Researcher: The surface this binder covers is a largely helical patch on a bacterial SCP2 sterol-binding domain-containing protein, with exposed hydrophobic side chains among serines and charged residues. The binder is an antibody Fv.

The target is: MNSARLNTIDEVIASMPQRFQPEASRKLQADFQWQISGPGGRNFCLRVNDGSLQVVDGLVPEPSVTFSTDDVTYLRLVNGDIKGMTAILTRKLTMRGSIYLASKMDVIFK

The starting design is: VH: QVQLQESGPGLVKPSQTLSLTCSFSGFSLSTSHTAVGWIRQPSGKGLEWLAHIFWGDVKVYNPSLKSRLTISKDTSKNQVSLKITSVTAADTAVYFCAHYDFADMEDEYWGQGTLVTVSS VL: DIQMTQSTSSLSASVGDRVTITCRASQSISKYLNWYQQKPGKAVKLLIYYADRLGSGVPSRFSGSGSGTDYTLTISSLQQEDFATYFCQQILRFPFTFGQGTKLEIK

A model of the two together, with the target as the first chain:
């Protein structure tokens, strides 16, 4: 059972290979850009290509979808304290790009 | 074998609340990436998106109608409801519900539609 | 909001003709566009999703193309059963908006 809570963005990024679900990313090529503000924040991109994941530090030129939030909200999202669509509706998480791609984050990363 | 069926009152008087029900089978709204939406088509006119309800009871409304719309679900009955308050003749239309799978864009299925007429 | 424009409201053609129907978005929608077929007395049918992907059970004479703001539905050889109204819809972001529709009439 994965019961450990993640307390920093660096811990979250380090956990991404284990959270990644390759079968859920079949036929998908997308760059999921994260822009996380606040003292513990950073920018990174989850580059998904048909069953493979590359974590890219910083900003990529033309991401498929961009998520923007603060470090506190991001940790709450990853730890399951708040659902992603709830964060979007309450404006704690903003997105630019397709809602279809945004919804895939919950399937691709567990 | 996703199926959706709209039901509604047929005739509603102006200023009343229009209530519509979408009954469905072959999917569950508790499944991640699943949504049900409502679309309408006034006679001789184009299609207008009204609202979506997503898994986890997240709701999105057409901003031009938001103050008059309420979407809700009853997961035990596999139903989604739409209410439109303070109706006028402009709300006369065929109303459709549709199933969306946001993880698989090919999986989109519409009901047959139900006509609602707003008249005195 | 993203506006979708189908500049042709009706179009006449003969069986066997190649028909194109166009749709323009007020801003780039990155291929997040669907095409629908609507026939009197029948359910609306998804024909094309993501600009150029064929829907389930849709005959191969239908195809979609485009990128950015300009999109096209093509019927390579028109059949009698293709008499219908065709709508485009952007599905990039809410509110999901439709074009006004193009009614295809067979001569």
């Amino acid at each position: 059972m994965n019961s450990a809570r993640l307390n920093t963005i660096d811990e979250v990024i380090a956990s991404m290979p284990q959270r990644f679900q390759p079968e859920a990313s079949r036929k998908l090529q997308a760059d999921f850009q994260w822009q996380i503000s606040g003292p513990g924040g950073r920018n990174f991109c989850l580059r998904v290509n048909d069953g493979s994941l590359q974590v890219v530090d910083g900003l990529v030129p033309e991401p498929s979808v961009t998520f923007s939030t603060d470090d506190v909200t991001y940790l709450r999202l990853v730890n399951g304290d708040i659902k992603g669509m709830t964060a979007i509706l309450t404006r704690k998480l903003t997105m630019r790009g397709s809602i279809y791609l945004a919804s895939k984050m919950d399937v691709i990363f567990k | 074998q996703v199926q959706l069926q709209e039901s509604g009152p047929g005739l509603v008087k102006p200023s009343q609340t229009l209530s519509l029900t979408c009954s469905f089978s072959g999917f569950s709204l508790s499944t991640s990436h699943t949504a049900v939406g409502w679309i309408r088509q006034p006679s001789g006119k184009g299609l207008e998106w009204l609202a979506h309800i997503f898994w986890g009871d997240v709701k999105v409304y057409n901003p031009s109608l938001k103050s008059r719309l309420t979407i809700s679900k009853d997961t035990s009955k596999n139903q989604v409801s739409l209410k439109i308050t303070s109706v006028t003749a402009a709300d006369t239309a065929v109303y459709f519900c549709a199933h969306y799978d946001f993880a698989d864009m090919e999986d989109e299925y519409w009901g047959q539609g139900t006509l609602v007429t707003v008249s005195s | 909001d993203i506006q979708m424009t189908q500049s042709t409201s009706s179009l006449s053609a003969s069986v066997g003709d190649r028909v194109t129907i166009t749709c323009r978005a007020s801003q780039s929608i990155s291929k997040y566009l669907n095409w629908y077929q609507q026939k009197p007395g029948k359910a609306v049918k998804l024909l094309i999703y993501y600009a150029d992907r064929l829907g389930s059970g849709v005959p191969s004479r239908f195809s979609g193309s485009g990128s950015g703001t300009d999109y096209t539905l093509t019927i390579s050889s028109l059949q009698q059963e293709d008499f219908a109204t065709y709508f485009c819809q952007q599905i990039l972001r809410f509110p999901f908006t439709f074009g006004q529709g193009t009614k295809l009439e067979i001569k």

How do the two meet?

Modeller: Every structure and every verdict on binding here is computed, not measured. H: and L: mark the binder's heavy and light chains, and target residues have no prefix. Numbering is sequential along each chain, not by an antibody scheme.

CDR-H2 lies against M85 and L89, while H:H33 in CDR-H1 meets S103 and V107. CDR-H3 covers I99 and Y100, and its backbone hydrogen-bonds to S103 and K104. The light chain also touches I99 and Y100, along with the loop residues G97 and S98. Each candidate is compared with the baseline, the best design so far.

Researcher: Would you label L:R93N a gain, a loss or neutral for binding?

Modeller: A predicted loss, so the baseline stays. L:R93, in CDR-L3, has no consistent contact with the target, and the asparagine candidate cannot be placed reliably. The contacts do not explain this result.

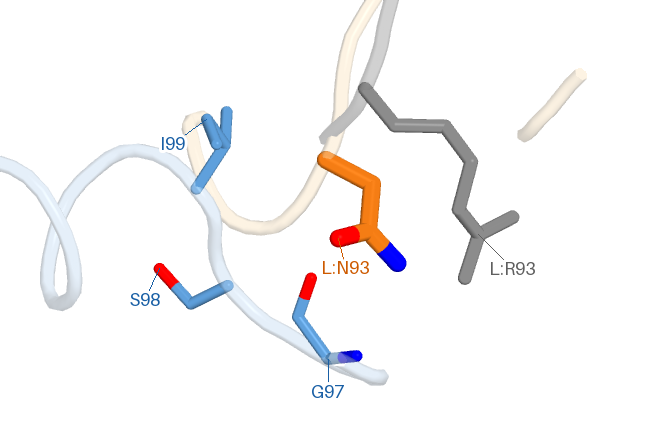
The L:R93N edit, with the old side chain in gray, the new one in orange and target residues G97, S98 and I99 in blue. The close-ups each come from a single predicted structure, whose polar contacts are dashed; the text counts only contacts that most of the models share.

Researcher: Is L:R93E expected to keep, gain or lose binding?

Modeller: It is expected to lose binding, and the arginine stays. Again there is no steady contact to lose and no trustworthy pose afterward. Both replacements remove a positive charge, so the arginine may help through longer-range electrostatics, or it may support the shape of its loop.

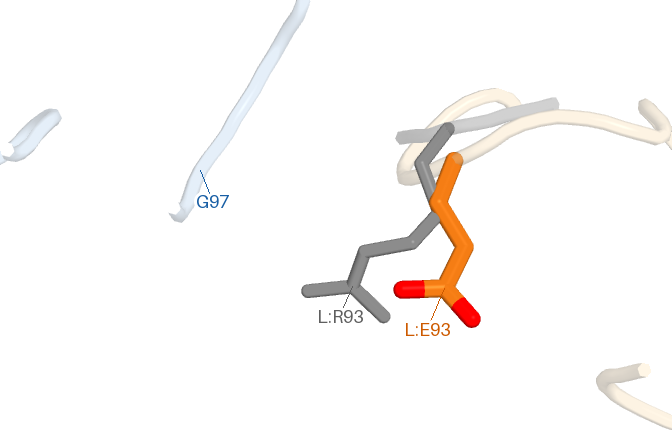
The L:R93E edit near target G97, with the candidate laid onto the baseline's pose.

Researcher: Is binding gained or reduced with H:V58A?

Modeller: Gained, in the prediction, and this candidate becomes the baseline. The valine in CDR-H2 rests against L89, whereas the alanine rests against M85. The contact stays hydrophobic, and the smaller side chain plausibly lets the loop settle more comfortably against that helix.

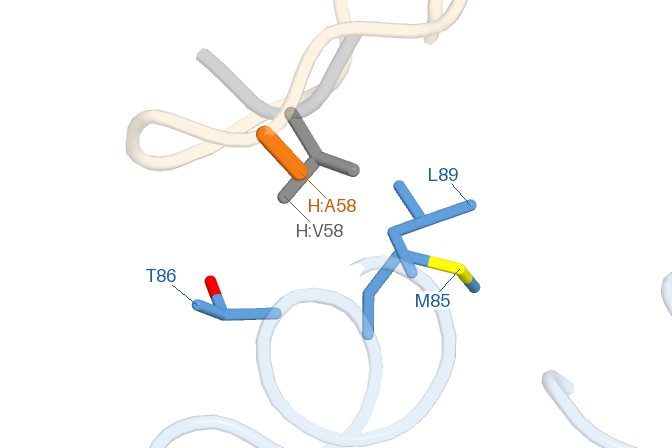
The H:V58A edit beside target M85, T86 and L89.

Researcher: Is binding enhanced by H:H33W?

Modeller: No, predicted binding is essentially unaltered, so the histidine stays. In this baseline it touches V107. The larger tryptophan reaches I99, A102, S103 and D106, and hydrogen-bonds to D106. Meanwhile, I99 loses its backbone hydrogen bond with L:L92 and its packing with L:F94 and L:F96. What the heavy chain gains seems to be offset in the light chain.

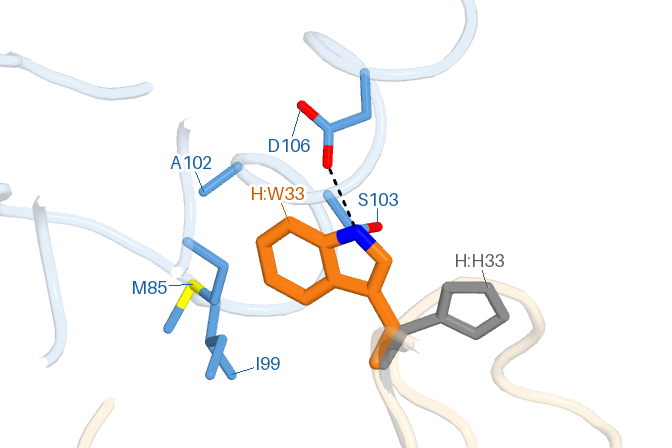
The H:H33W edit among target M85, I99, A102, S103 and D106, with the old binder laid onto the new pose.

Researcher: If the binder carried H:A58I and H:E108T, would its binding get stronger?

Modeller: No, it is predicted to weaken greatly, and neither edit is kept. In the baseline, H:A58 sits against M85 and H:E108 in CDR-H3 only grazes Y100. The candidate has no dependable pose. Isoleucine may crowd the M85 helix, but its effect cannot be separated from the loss of the glutamate.

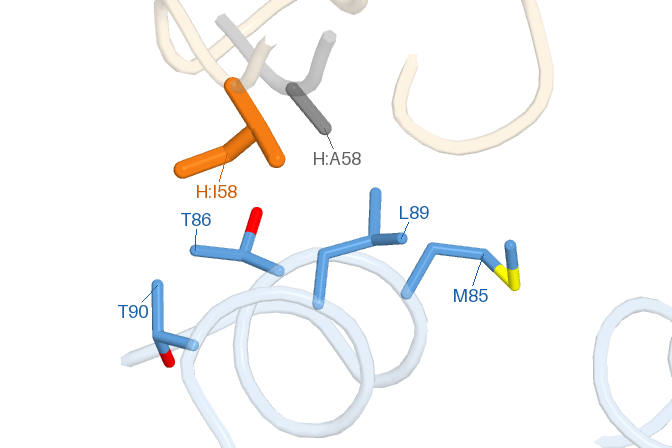
The H:A58I edit beside target M85, T86, L89 and T90.

Researcher: Is H:M105P a gain, a loss or neutral?

Modeller: A large predicted loss, leaving the baseline as it is. H:M105 in CDR-H3 lies against Y100, and with proline the binder's position becomes uncertain. Methionine's flexible, sulfur-containing chain suits an aromatic ring. Proline has less reach and restricts the backbone, and either could matter.

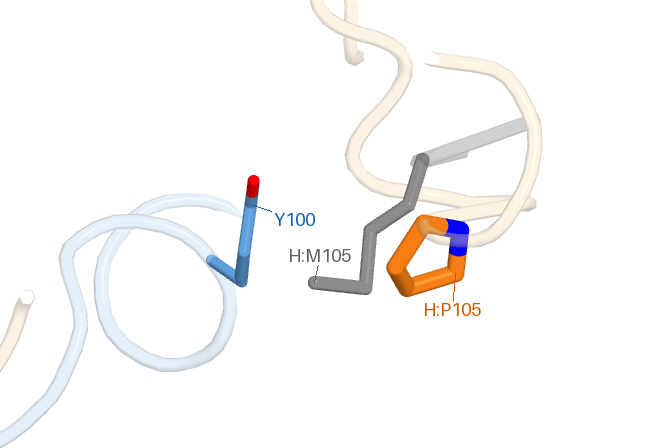
The H:M105P edit next to target Y100.

Researcher: Should I expect H:A103E with L:Y32W to keep, gain or lose binding?

Modeller: Expect it to lose a great deal, so both edits are dropped. The backbone of H:A103 in CDR-H3 hydrogen-bonds to K104, and L:Y32 in CDR-L1 leans on S98. No reliable arrangement emerges after the edits. A glutamate near K104 may look attractive, but partly burying a charge is costly, and tryptophan could be too broad for the space by S98. Either edit might be responsible.

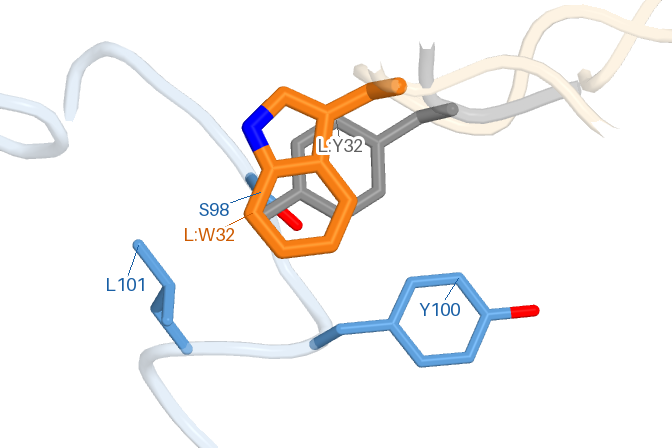
The L:Y32W edit near target S98, Y100 and L101.

Researcher: With H:A58T, is binding gained or reduced?

Modeller: Predicted binding is sharply reduced, and alanine stays. Its contact with M85 gives way to a complex with no settled pose. Threonine is about the size of the starting valine, which does allow a defined interface, so bulk is probably only part of the reason. Its hydroxyl may be poorly suited to the nonpolar surface of M85 and L89.

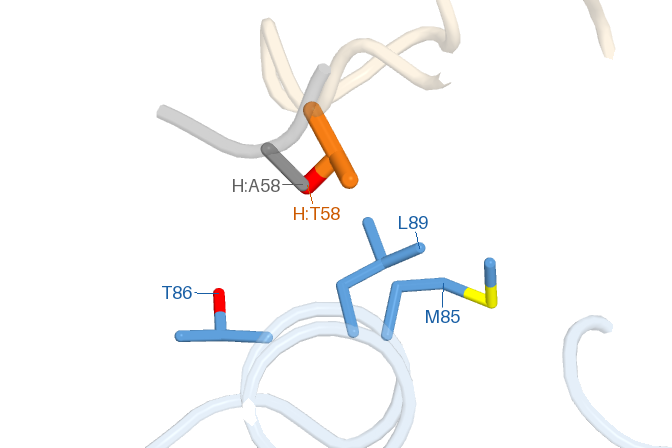
The H:A58T edit beside target M85, T86 and L89.

Researcher: Does H:M105L enhance binding?

Modeller: No, modelled binding is greatly diminished, and methionine is retained. The leucine candidate cannot be positioned with confidence, so I cannot say what replaces the Y100 contact. Since leucine and proline both fare badly, hydrophobicity alone seems insufficient. The site may need methionine's long, unbranched shape.

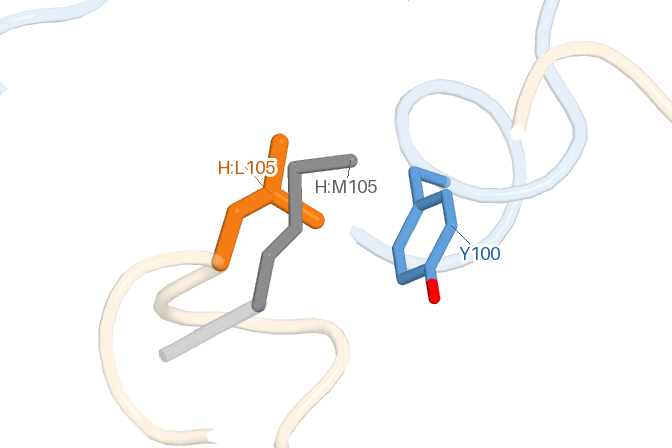
The H:M105L edit next to target Y100.

Researcher: Would binding get stronger with H:A103F and L:L92W together?

Modeller: No, it is computed to be far weaker, and the baseline stands. Before the edits, H:A103 has its backbone bond to K104, while L:L92 in CDR-L3 fits against G97 and S98 and makes a backbone-to-backbone hydrogen bond with I99. Afterward the pose is unresolved. Two larger aromatic side chains could overfill the interface, though neither can be singled out.

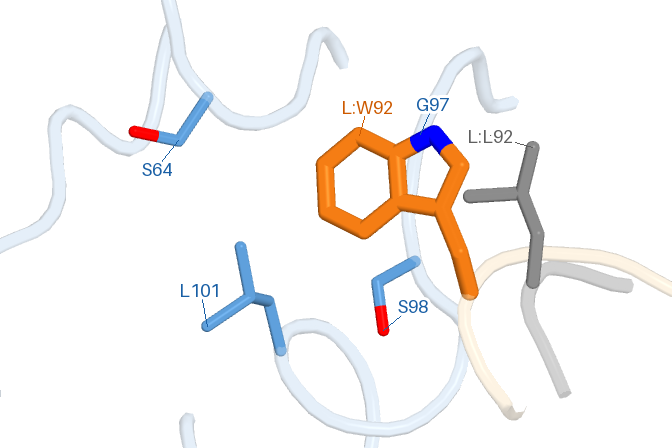
The L:L92W edit near target S64, G97, S98 and L101.

Researcher: How would you label H:F102I: gain, loss or neutral?

Modeller: A loss, and a large one in the prediction, so phenylalanine stays. This CDR-H3 residue spans I99 and Y100 while its backbone hydrogen-bonds to S103. Isoleucine yields no convincing pose. A shorter, branched side chain probably cannot replace a flat ring across those two residues.

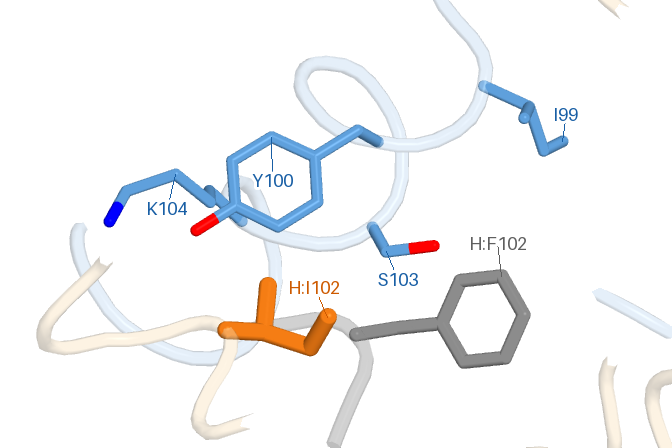
The H:F102I edit among target I99, Y100, S103 and K104.

Researcher: Is H:G56E likely to keep, gain or lose binding?

Modeller: It is predicted to gain binding, and it joins H:V58A in the baseline. The glycine in CDR-H2 only brushes K83. Glutamate lies against K83 and M85 and hydrogen-bonds to the backbone of M85 and T86, as well as to the T86 side chain. Backbone amides near the start of a helix are good partners for a carboxylate, which may explain the gain.

There are apparent costs. The new charge is close to the similarly negative D106, H:F102 loses its backbone bond to S103, and L:F94 comes away from I99.

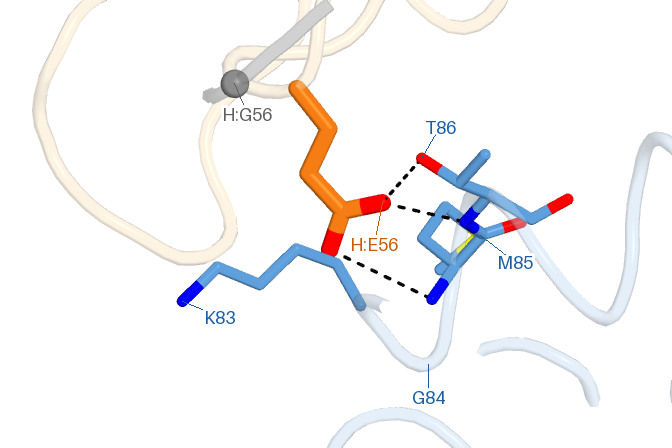
The H:G56E edit beside target K83, G84, M85 and T86.

Researcher: Is binding gained or reduced with H:E56D plus H:M105P?

Modeller: Greatly reduced, by prediction, and neither edit is carried forward. The baseline has the glutamate's hydrogen bonds at M85 and T86 and the methionine against Y100, whereas the candidate has no clear placement. Aspartate keeps the charge but may be too short for those bonds. However, H:M105P is very damaging alone in an earlier baseline, so this says little about aspartate.

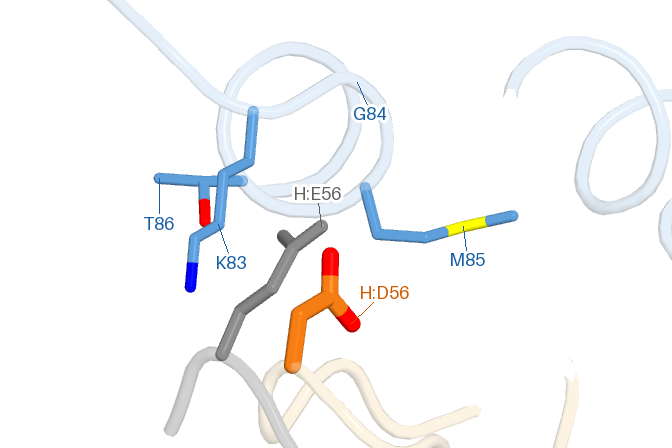
The H:E56D edit beside target K83, G84, M85 and T86.

Researcher: Is binding enhanced by H:F54L with H:A103L?

Modeller: Yes, predicted binding is greatly enhanced, and both edits enter the baseline. In CDR-H2, H:F54 rests on M85 and L89, while its replacement only skims M85 and I99. In CDR-H3, the backbone bond from H:A103 to K104 gives way to leucine packing against S103, K104 and V107.

H:H33 shifts from V107 to S103 and D106, hydrogen-bonding to D106. H:E56 loses its bond to the M85 backbone but is also no longer close to the charge of D106. H:L103 plausibly fills a nonpolar space by V107 and the stem of K104, while the smaller H:L54 may let the heavy chain resettle. The credit belongs to the pair, since neither edit appears alone.

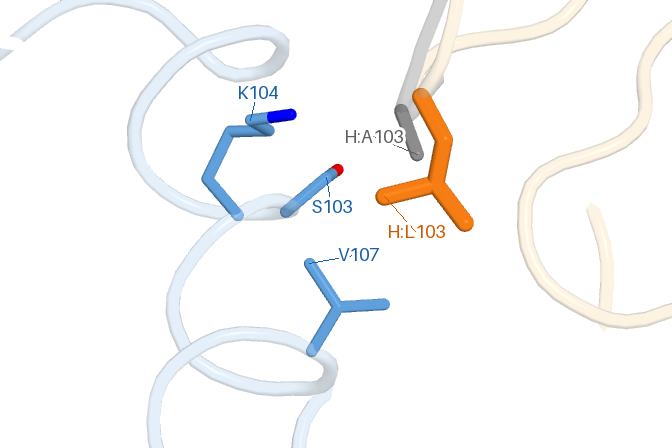
The H:A103L edit beside target S103, K104 and V107.

Researcher: If the binder carried H:H33G and H:F102L, would it bind more strongly?

Modeller: No, it is expected to bind far more weakly, so the baseline is unchanged. H:H33 touches S103 and bonds to D106, and H:F102 covers I99 and Y100. With both rings gone, no reliable pose remains. Glycine has no side chain to reach D106, and leucine may share isoleucine's shortcomings in replacing H:F102, but their separate effects are unknown.

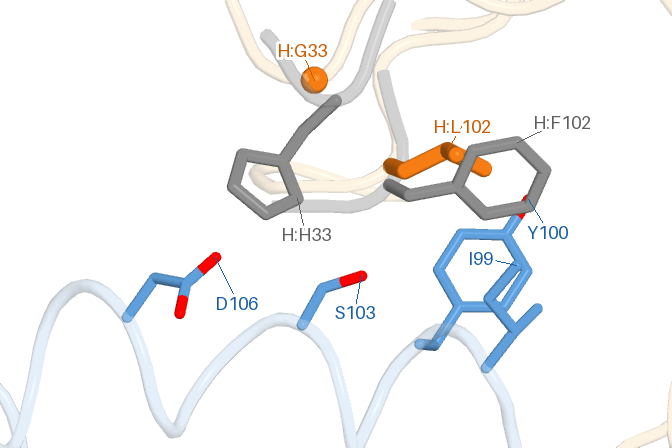
The H:F102L and H:H33G edits near target I99, Y100, S103 and D106, with the candidate laid onto the baseline's pose.

Researcher: Which design is best overall?

Modeller: The one carrying H:F54L, H:G56E, H:V58A and H:A103L, with the light chain unchanged. Its predicted binding is far better than the starting design's, and its interface is modelled with confidence.

Its sequence is: VH: QVQLQESGPGLVKPSQTLSLTCSFSGFSLSTSHTAVGWIRQPSGKGLEWLAHILWEDAKVYNPSLKSRLTISKDTSKNQVSLKITSVTAADTAVYFCAHYDFLDMEDEYWGQGTLVTVSS VL: DIQMTQSTSSLSASVGDRVTITCRASQSISKYLNWYQQKPGKAVKLLIYYADRLGSGVPSRFSGSGSGTDYTLTISSLQQEDFATYFCQQILRFPFTFGQGTKLEIK

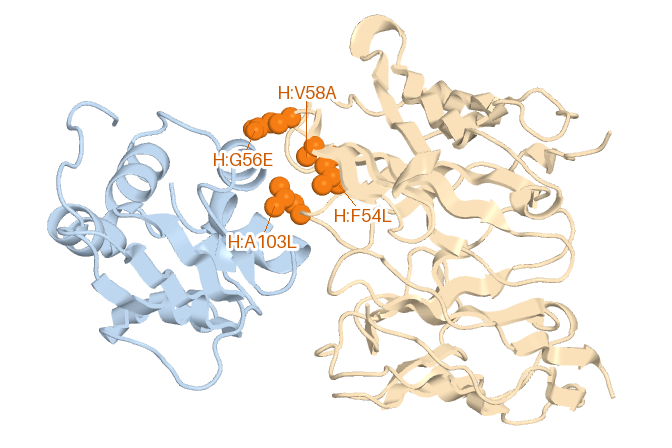
The whole final complex, with the target in pale blue, the binder in pale orange and the side chains that differ from the start as orange spheres.

Researcher: What does this target want from a binder?

Modeller: The predictions favor a closely fitted hydrophobic cover over I99 and Y100, with an aromatic ring at H:102 and a flexible methionine at H:105. In the final complex, H:W55 and L:F94 also meet I99, L:I91 and L:F96 meet Y100, and L:Y32 and L:L92 rest on neighboring S98.

At M85 and L89, they favor a small, nonpolar alanine at H:58, with glutamate nearby at H:56. The glutamate's hydrogen bonds are less certain than its packing, since only its contact with M85 appears in the final model. Along S103 to V107, they favor leucine at H:103, paired with leucine at H:54 over in CDR-H2, and a side chain at H:33 that can hydrogen-bond to D106. Histidine serves there, and tryptophan brings no net gain in the baseline where it is tried.

They argue against threonine at H:58, isoleucine at H:102, proline or leucine at H:105, and asparagine or glutamate in place of L:R93, even though that arginine has no steady contact. Tryptophan at L:32 or L:92, isoleucine at H:58, glycine at H:33, and glutamate or phenylalanine at H:103 also deserve caution, though the evidence against them comes only from paired edits.